User: The target is a deazaflavin-dependent oxidoreductase of the nitroreductase family, from Crossiella.

Target sequence: MTYLSSANAAERTLTLAAGPERPKLTYHTDGDRLVVFAAVGGAPQHPNWFHEVLTHPEVTVELDGETFPAVAAVTTGPERYRIWSTAVRRTPALAEYQVRAGARTIPVITLRRREV

Starting nanobody, numbered sequentially: QVQLVESGGGPVEAGGSLRLSCAASGRTDDILRMAWFRQAPGKEREFLSVLSWISRRLSIADSVKGRFTMSRDPAKITVYLQMNGLKPEDTAVYYCAARTLPSPASYRSASVYDDWGQGTQVTVSS

Folding the sequences together gives this model.
Amino acid sequence: MTYLSSANAAERTLTLAAGPERPKLTYHTDGDRLVVFAAVGGAPQHPNWFHEVLTHPEVTVELDGETFPAVAAVTTGPERYRIWSTAVRRTPALAEYQVRAGARTIPVITLRRREV
Amino acid sequence: QVQLVESGGGPVEAGGSLRLSCAASGRTDDILRMAWFRQAPGKEREFLSVLSWISRRLSIADSVKGRFTMSRDPAKITVYLQMNGLKPEDTAVYYCAARTLPSPASYRSASVYDDWGQGTQVTVSS
Repeated sequence: MTYLSSANAAERTLTLAAGPERPKLTYHTDGDRLVVFAAVGGAPQHPNWFHEVLTHPEVTVELDGETFPAVAAVTTGPERYRIWSTAVRRTPALAEYQVRAGARTIPVITLRRREV
Repeated sequence: QVQLVESGGGPVEAGGSLRLSCAASGRTDDILRMAWFRQAPGKEREFLSVLSWISRRLSIADSVKGRFTMSRDPAKITVYLQMNGLKPEDTAVYYCAARTLPSPASYRSASVYDDWGQGTQVTVSS
């Protein structure tokens, strides 16, 4: 039996530092990588932090009391499909966000720890 | 739920070495940290080491630093505790634990770990 059901403990969020942007994002995992979504609740435009990541993929992640450098990568094709499908099964709201976003395909971004 | 299975315990002579393993199964995609604790008879569970799964950062308790090391198998969700220079006071049940949700509480506290193994007995004879 797990010990945790509180609102604070139940949230799977990280803070992503991408240039001047520091969004708090829900995360998923894929092996050794973290996964975040530029969903913005289904807004029709990509958020500024996504554009920062495209131009400067070396970012910083704050998670579970740790801060570490990471490399962001935008997933495409079969990799995106696999990760998106898995994420929607766990977080059905993502599918709703995609409907709201219309023609904007919500980016699915991996974060891999960089060794320093 | 993450299922954890420890192995590698047993009797060992003082000064000897053992390598404990902990294999994780189930919803392993949630794992943020995996840790080793031990509990000697009549004592509370004692933190030994923790490995952060994503950052790969390792922390080891001062009481065993230099003698124990923790590592992971890059190919599977398995962690190891290498124990060298074993002493009779290391006799205990050794537990593997996993934390699956971020928490503001210390990773050294047993209370922040969601899933636990059944433990493996280590008995060090003089």

All structures and binding outcomes here are computed predictions, untested by experiment.

Is Arg33Glu in the binder good or bad for binding?

Model: Very bad, by prediction. Arg33 in CDR1 forms salt bridges with the target's Asp64 and Glu66 and hydrogen-bonds to the Asp64 backbone. The mutant has no reliable docked position, probably because glutamate brings a negative charge to two acidic residues.

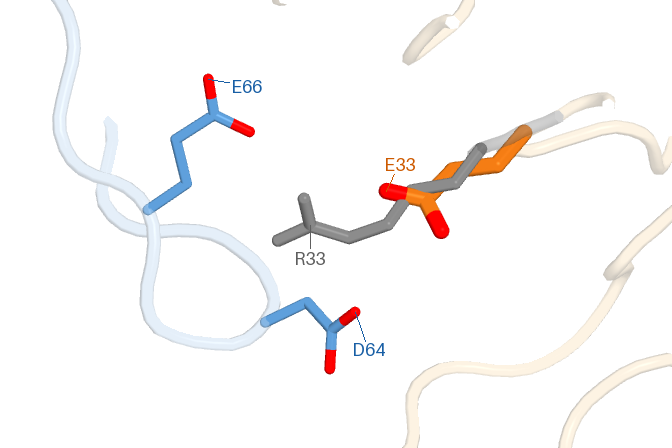
Arg33Glu, with the old side chain gray, the new one orange and target Asp64 and Glu66 blue. Dashes in these pictures mark polar contacts in a single prediction; the description keeps to bonds found in a majority of the models.

User: If Ile54Gly goes into the binder, is the complex more or less stable?

Model: Far less stable, as modelled. Ile54 in CDR2 rests against the target's Asp32, Leu34 and Phe68. With glycine, no convincing complex emerges, likely because no side chain remains to cover the hydrophobic leucine and phenylalanine.

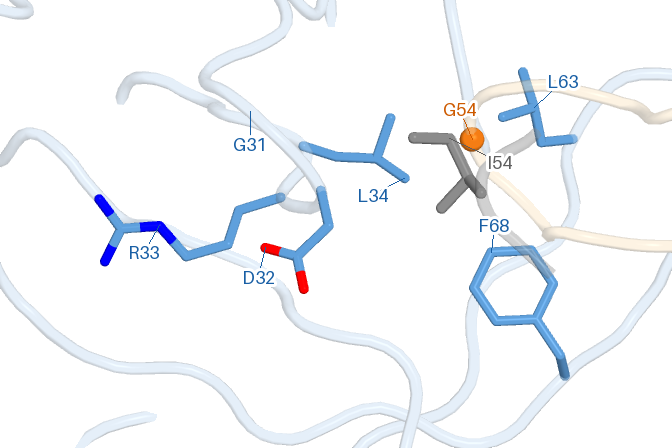
Ile54Gly, with target residues including Asp32, Leu34 and Phe68.

User: Does the Pro102Val mutant bind more tightly or more loosely than the current lead?

Model: More loosely, the prediction says. Proline and valine at this CDR3 position both touch the target's Asp64, and binder Arg57 gains contact with target Glu66. The contacts don't explain the decline, though proline's rigid ring may help shape the loop.

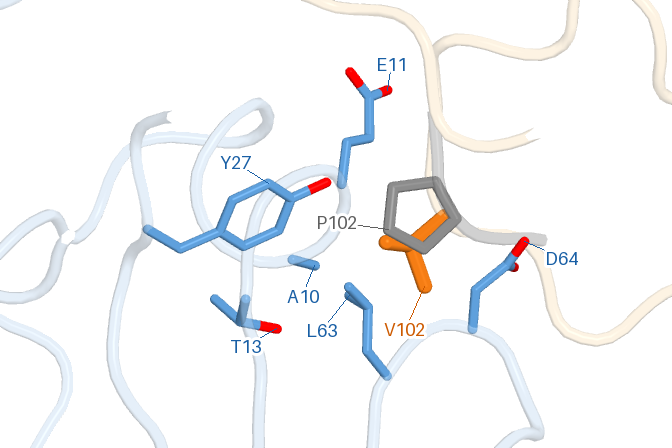
Pro102Val, with target residues including Tyr27, Leu63 and Asp64.

User: What would you expect from Ser55Asp?

Model: Expect much weaker binding. Ser55 in CDR2 hydrogen-bonds to the target's Glu66, touches Phe68 and makes a backbone hydrogen bond to Arg113. Aspartate trades these for packing against Arg113 and a likely repulsive approach to Glu66, which also loses its hydrogen bond with binder Ser52.

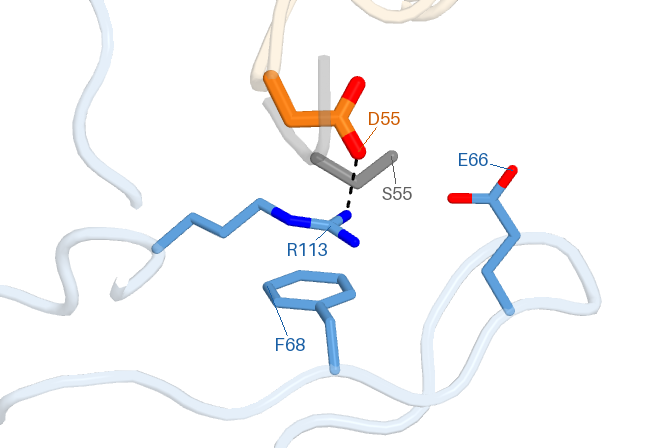
Ser55Asp beside target Glu66, Phe68 and Arg113.

User: Good or bad for binding: Val112Thr?

Model: Good, by prediction, and this mutant becomes the current lead. Neither residue at this CDR3 position keeps steady contact with the target, and binder Arg33 loses its salt bridge to target Glu66, so the contacts leave the gain unexplained.

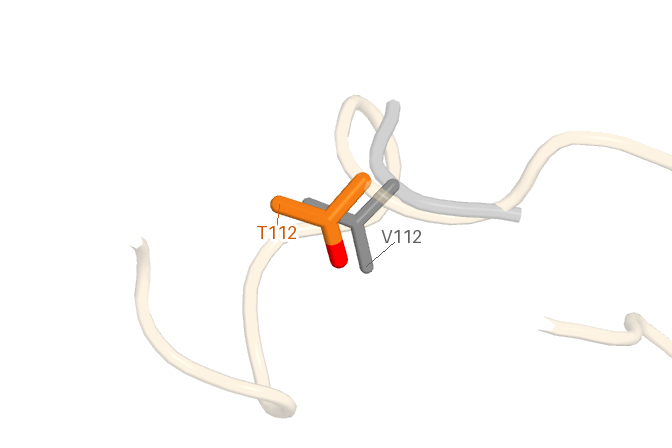
Val112Thr, with no target residue near enough to draw.

User: Would Leu32Ser make the complex more or less stable?

Model: Much less stable, as computed. In the current lead, Leu32 of CDR1 nestles against the target's Tyr27, Leu63 and Asp64. The mutant cannot be placed with confidence, which suggests that small, polar serine is a poor substitute on this partly hydrophobic surface.

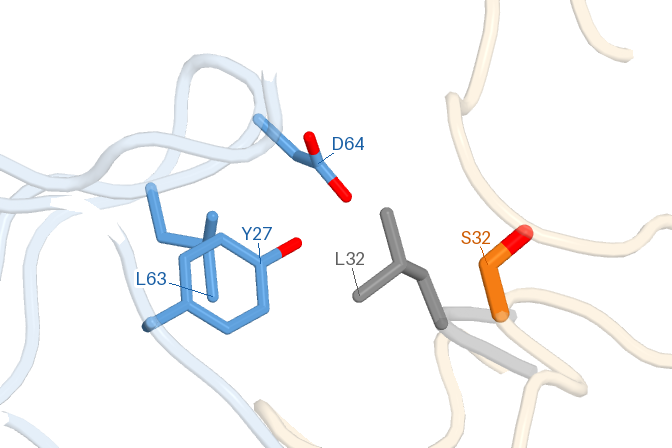
Leu32Ser beside target Tyr27, Leu63 and Asp64.

User: Is binding tighter or looser with Ile54Asp?

Model: Far looser, according to the prediction. The binder's isoleucine lies against target Leu34 and Phe68, while aspartate yields no dependable binding arrangement. Together with the glycine result, this suggests that the site needs nonpolar bulk.

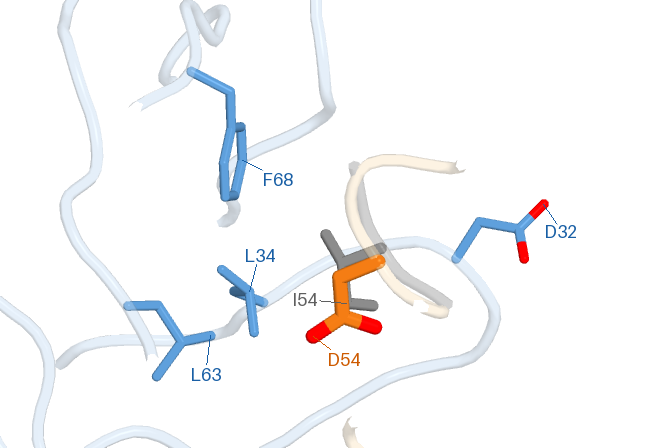
Ile54Asp laid onto the earlier design's pose, with target Asp32, Leu34, Leu63 and Phe68.

User: What should I expect if Ala110Pro is applied?

Model: Expect roughly unchanged binding. Neither alanine nor proline at this CDR3 position touches the target consistently, so the loop seems to tolerate the ring without benefiting. The mutation is not carried forward.

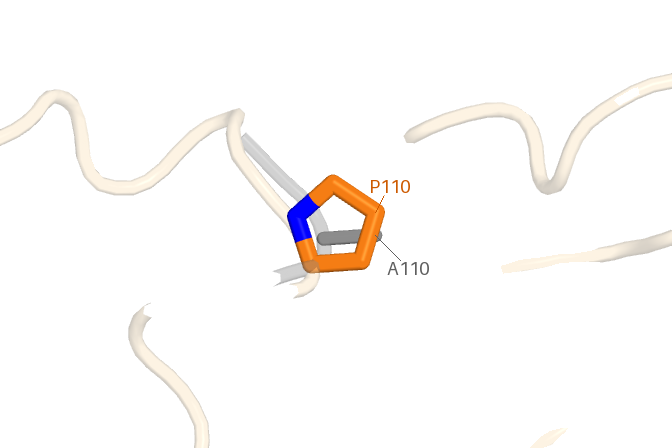
Ala110Pro, with no target residue close enough to show.

User: Is Arg33Asn good or bad for binding?

Model: Bad, by a large predicted margin. In the current lead, Arg33 forms a salt bridge with target Asp64, hydrogen-bonds to its backbone and leans on Glu66. Asparagine leaves the binder without a well-defined position, so a short, neutral polar group apparently cannot replace the long, positive one.

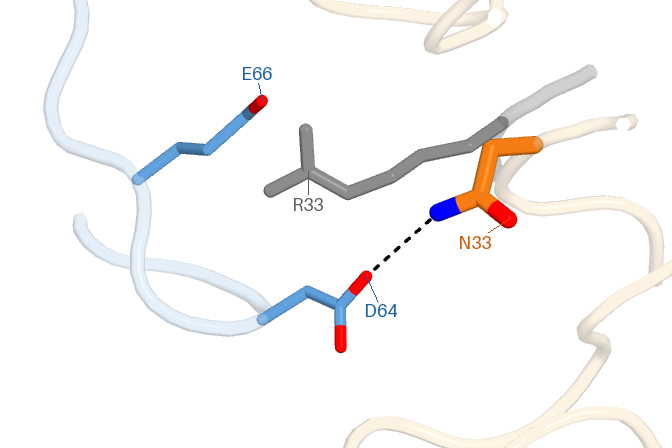
Arg33Asn beside target Asp64 and Glu66.

User: With Arg33Lys in the binder, is the complex more or less stable?

Model: More stable, as modelled, so it joins Val112Thr in the current lead. Lysine keeps the hydrogen bond to the target's Asp64 backbone and forms salt bridges with both Asp64 and Glu66, where arginine bridges only Asp64. Binder Ile54 and Arg57 gain contact with target Asp32 and Glu66 respectively, while binder Leu101 loses target Ala10. Given the glutamate and asparagine results, positive charge appears essential, and lysine's compact tip may fit better.

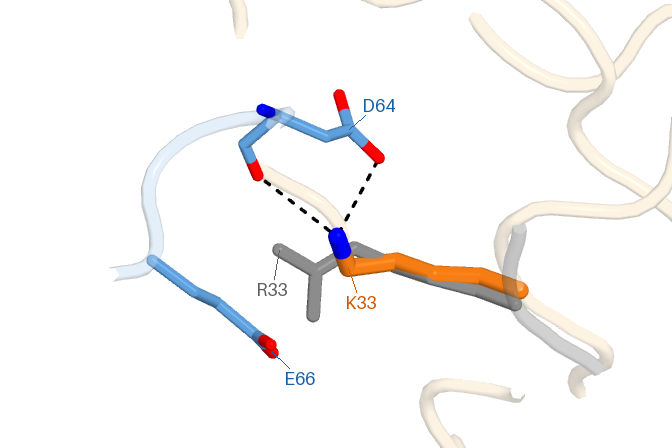
Arg33Lys beside target Asp64 and Glu66.

User: Does the Arg99Tyr mutant bind more tightly or more loosely than the current lead?

Model: Much more loosely, by prediction. Arg99 in CDR3 forms a salt bridge with target Asp64. Tyrosine touches and hydrogen-bonds to that residue but offers no charge, and binder Lys33 loses its bond to the Asp64 backbone. This target loop seems to need a positive partner here too.

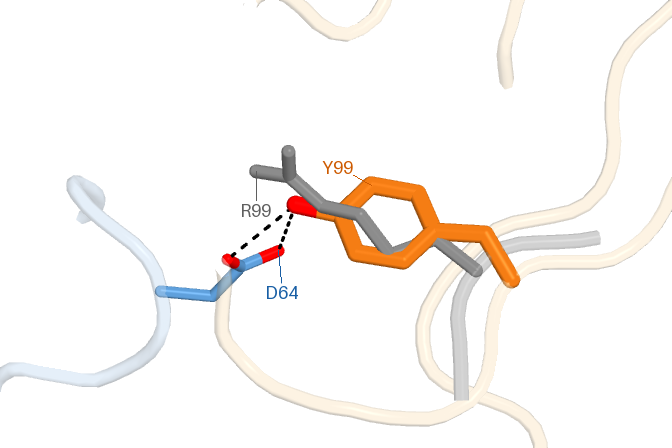
Arg99Tyr beside target Asp64.

User: What would you expect from Leu32Phe?

Model: Expect far weaker binding. The binder's leucine contacts target Tyr27, Leu63 and Asp64, whereas phenylalanine keeps Tyr27 and Asp64 but loses Leu63. Being hydrophobic is apparently not enough, and the larger, flat ring may fit less well than branched leucine.

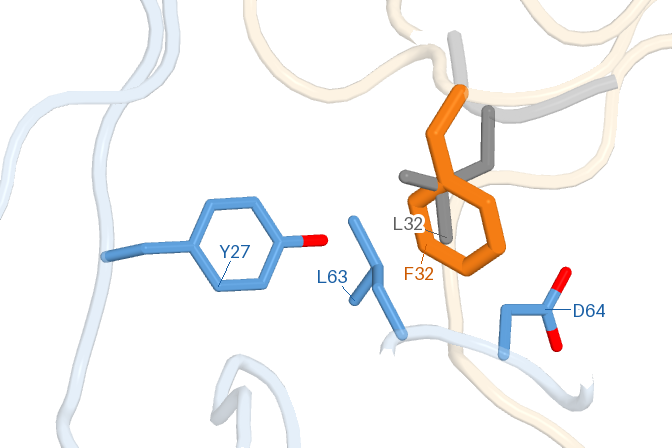
Leu32Phe beside target Tyr27, Leu63 and Asp64.

User: Good or bad for binding: Arg56Gly?

Model: Bad, as computed. Arg56 in CDR2 forms salt bridges with target Asp32 and Glu115, despite lying against the like-charged Arg113, while glycine makes no lasting contact. Binder Asp29, Leu32 and Ile54 also lose links to target Arg90, Tyr27 and Asp32 respectively. New packing of binder Ile54 and Pro102 against target Leu63 apparently cannot compensate.

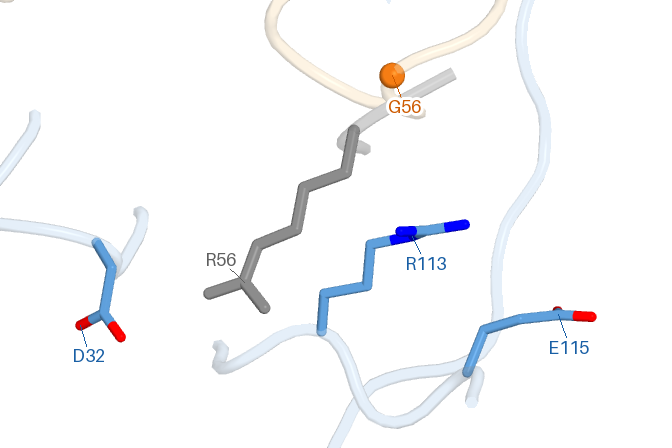
Arg56Gly beside target Asp32, Arg113 and Glu115.

User: If Trp53Arg goes in, is the complex more or less stable?

Model: More stable, by prediction, and the mutation is added to the current lead. Trp53 in CDR2 has no persistent target contact, whereas arginine hydrogen-bonds to the backbone of Gly31 in a target loop. That bond plausibly explains the gain, although binder Asp29 loses its salt bridge with target Arg90.

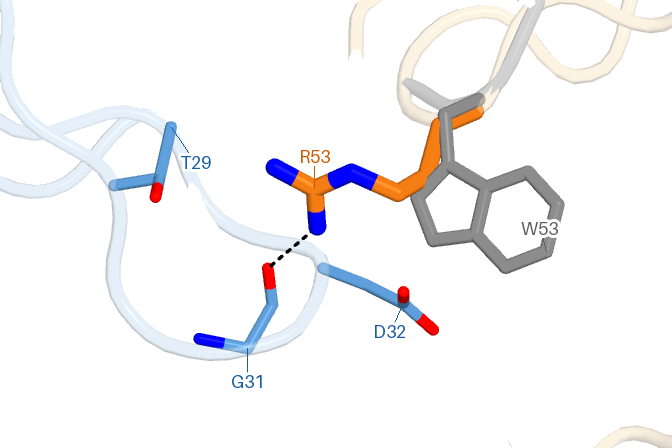
Trp53Arg beside target Thr29, Gly31 and Asp32.

User: On this lead, does Leu32Ser make binding tighter or looser?

Model: Far looser again, as modelled. This time serine hydrogen-bonds to target Asp64, but leucine's packing against Tyr27, Leu63 and Asp64 is gone. Binder Pro102 picks up target Arg12 and Leu63, while binder Arg27 stops packing against target Arg90. The new contacts seem a poor trade for leucine's fit.

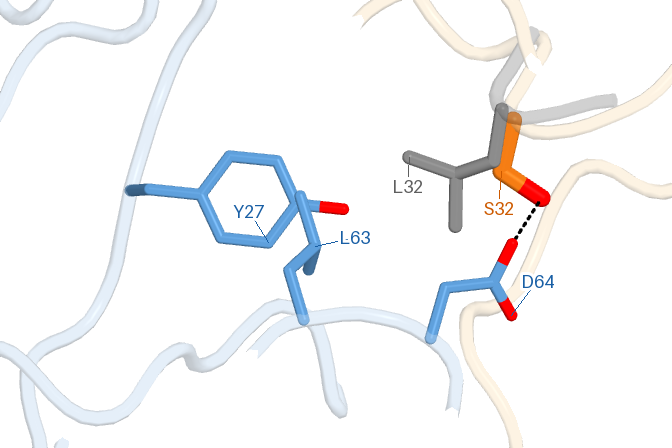
Leu32Ser with target Tyr27, Leu63 and Asp64.

User: What should I expect from Ser103Thr?

Model: Expect about the same binding, so the current lead stays. Both residues at this CDR3 position hydrogen-bond through their backbone to target Asp64, which may be why an extra methyl group matters little. Binder Pro102 gains contact with target Arg12 and Leu63, without evident benefit.

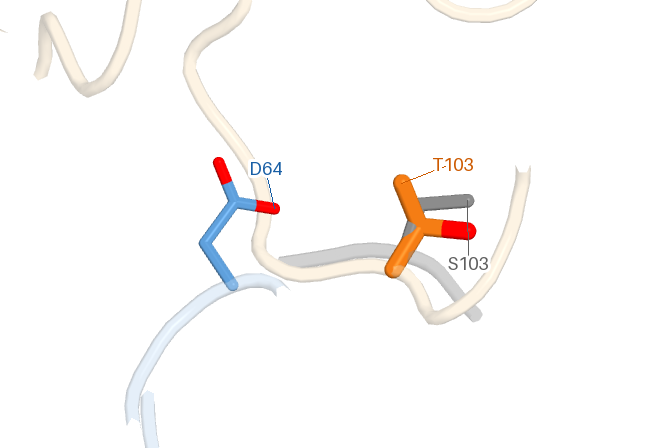
Ser103Thr beside target Asp64.

User: Which design is best overall?

Model: The one carrying Arg33Lys, Trp53Arg and Val112Thr. It is predicted to bind far better than the starting nanobody, with a confidently modelled interface.

Final sequence: QVQLVESGGGPVEAGGSLRLSCAASGRTDDILKMAWFRQAPGKEREFLSVLSRISRRLSIADSVKGRFTMSRDPAKITVYLQMNGLKPEDTAVYYCAARTLPSPASYRSASTYDDWGQGTQVTVSS

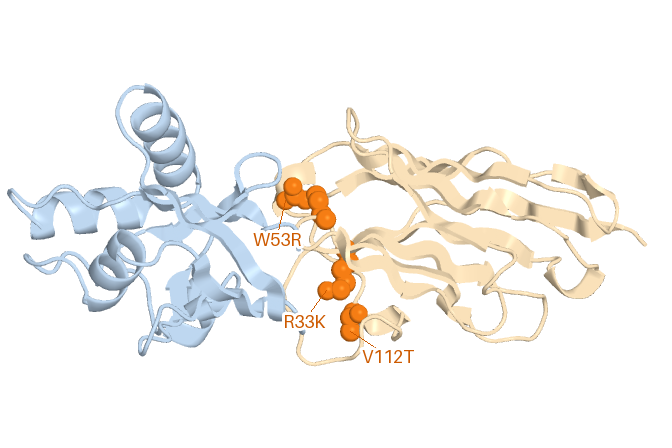
The final complex, with the target pale blue, the binder pale orange and the side chains of Lys33, Arg53 and Thr112 as orange spheres.

User: What does this target want from a binder?

Model: The predictions favor positive charges facing its acidic residues: binder Lys33 at target Asp64 and Glu66, Arg99 at Asp64, and Arg56 at Asp32 and Glu115. They also favor branched hydrophobic side chains, with binder Leu32 against target Tyr27 and Leu63, and Ile54 against Leu34 and Phe68.

Around these, they prefer the binder's small, neutral Ser55 beside target Glu66, Arg53 reaching the target's Gly31 backbone, and proline over valine at 102. Binder Thr112 helps for no evident reason, while the mutations tried at 103 and 110 matter little.

In the binder, they argue against removing positive charge at 33, 56 or 99, placing acidic residues at 33, 54 or 55, stripping the side chain from 54, and replacing Leu32 with a small polar or bulky aromatic residue.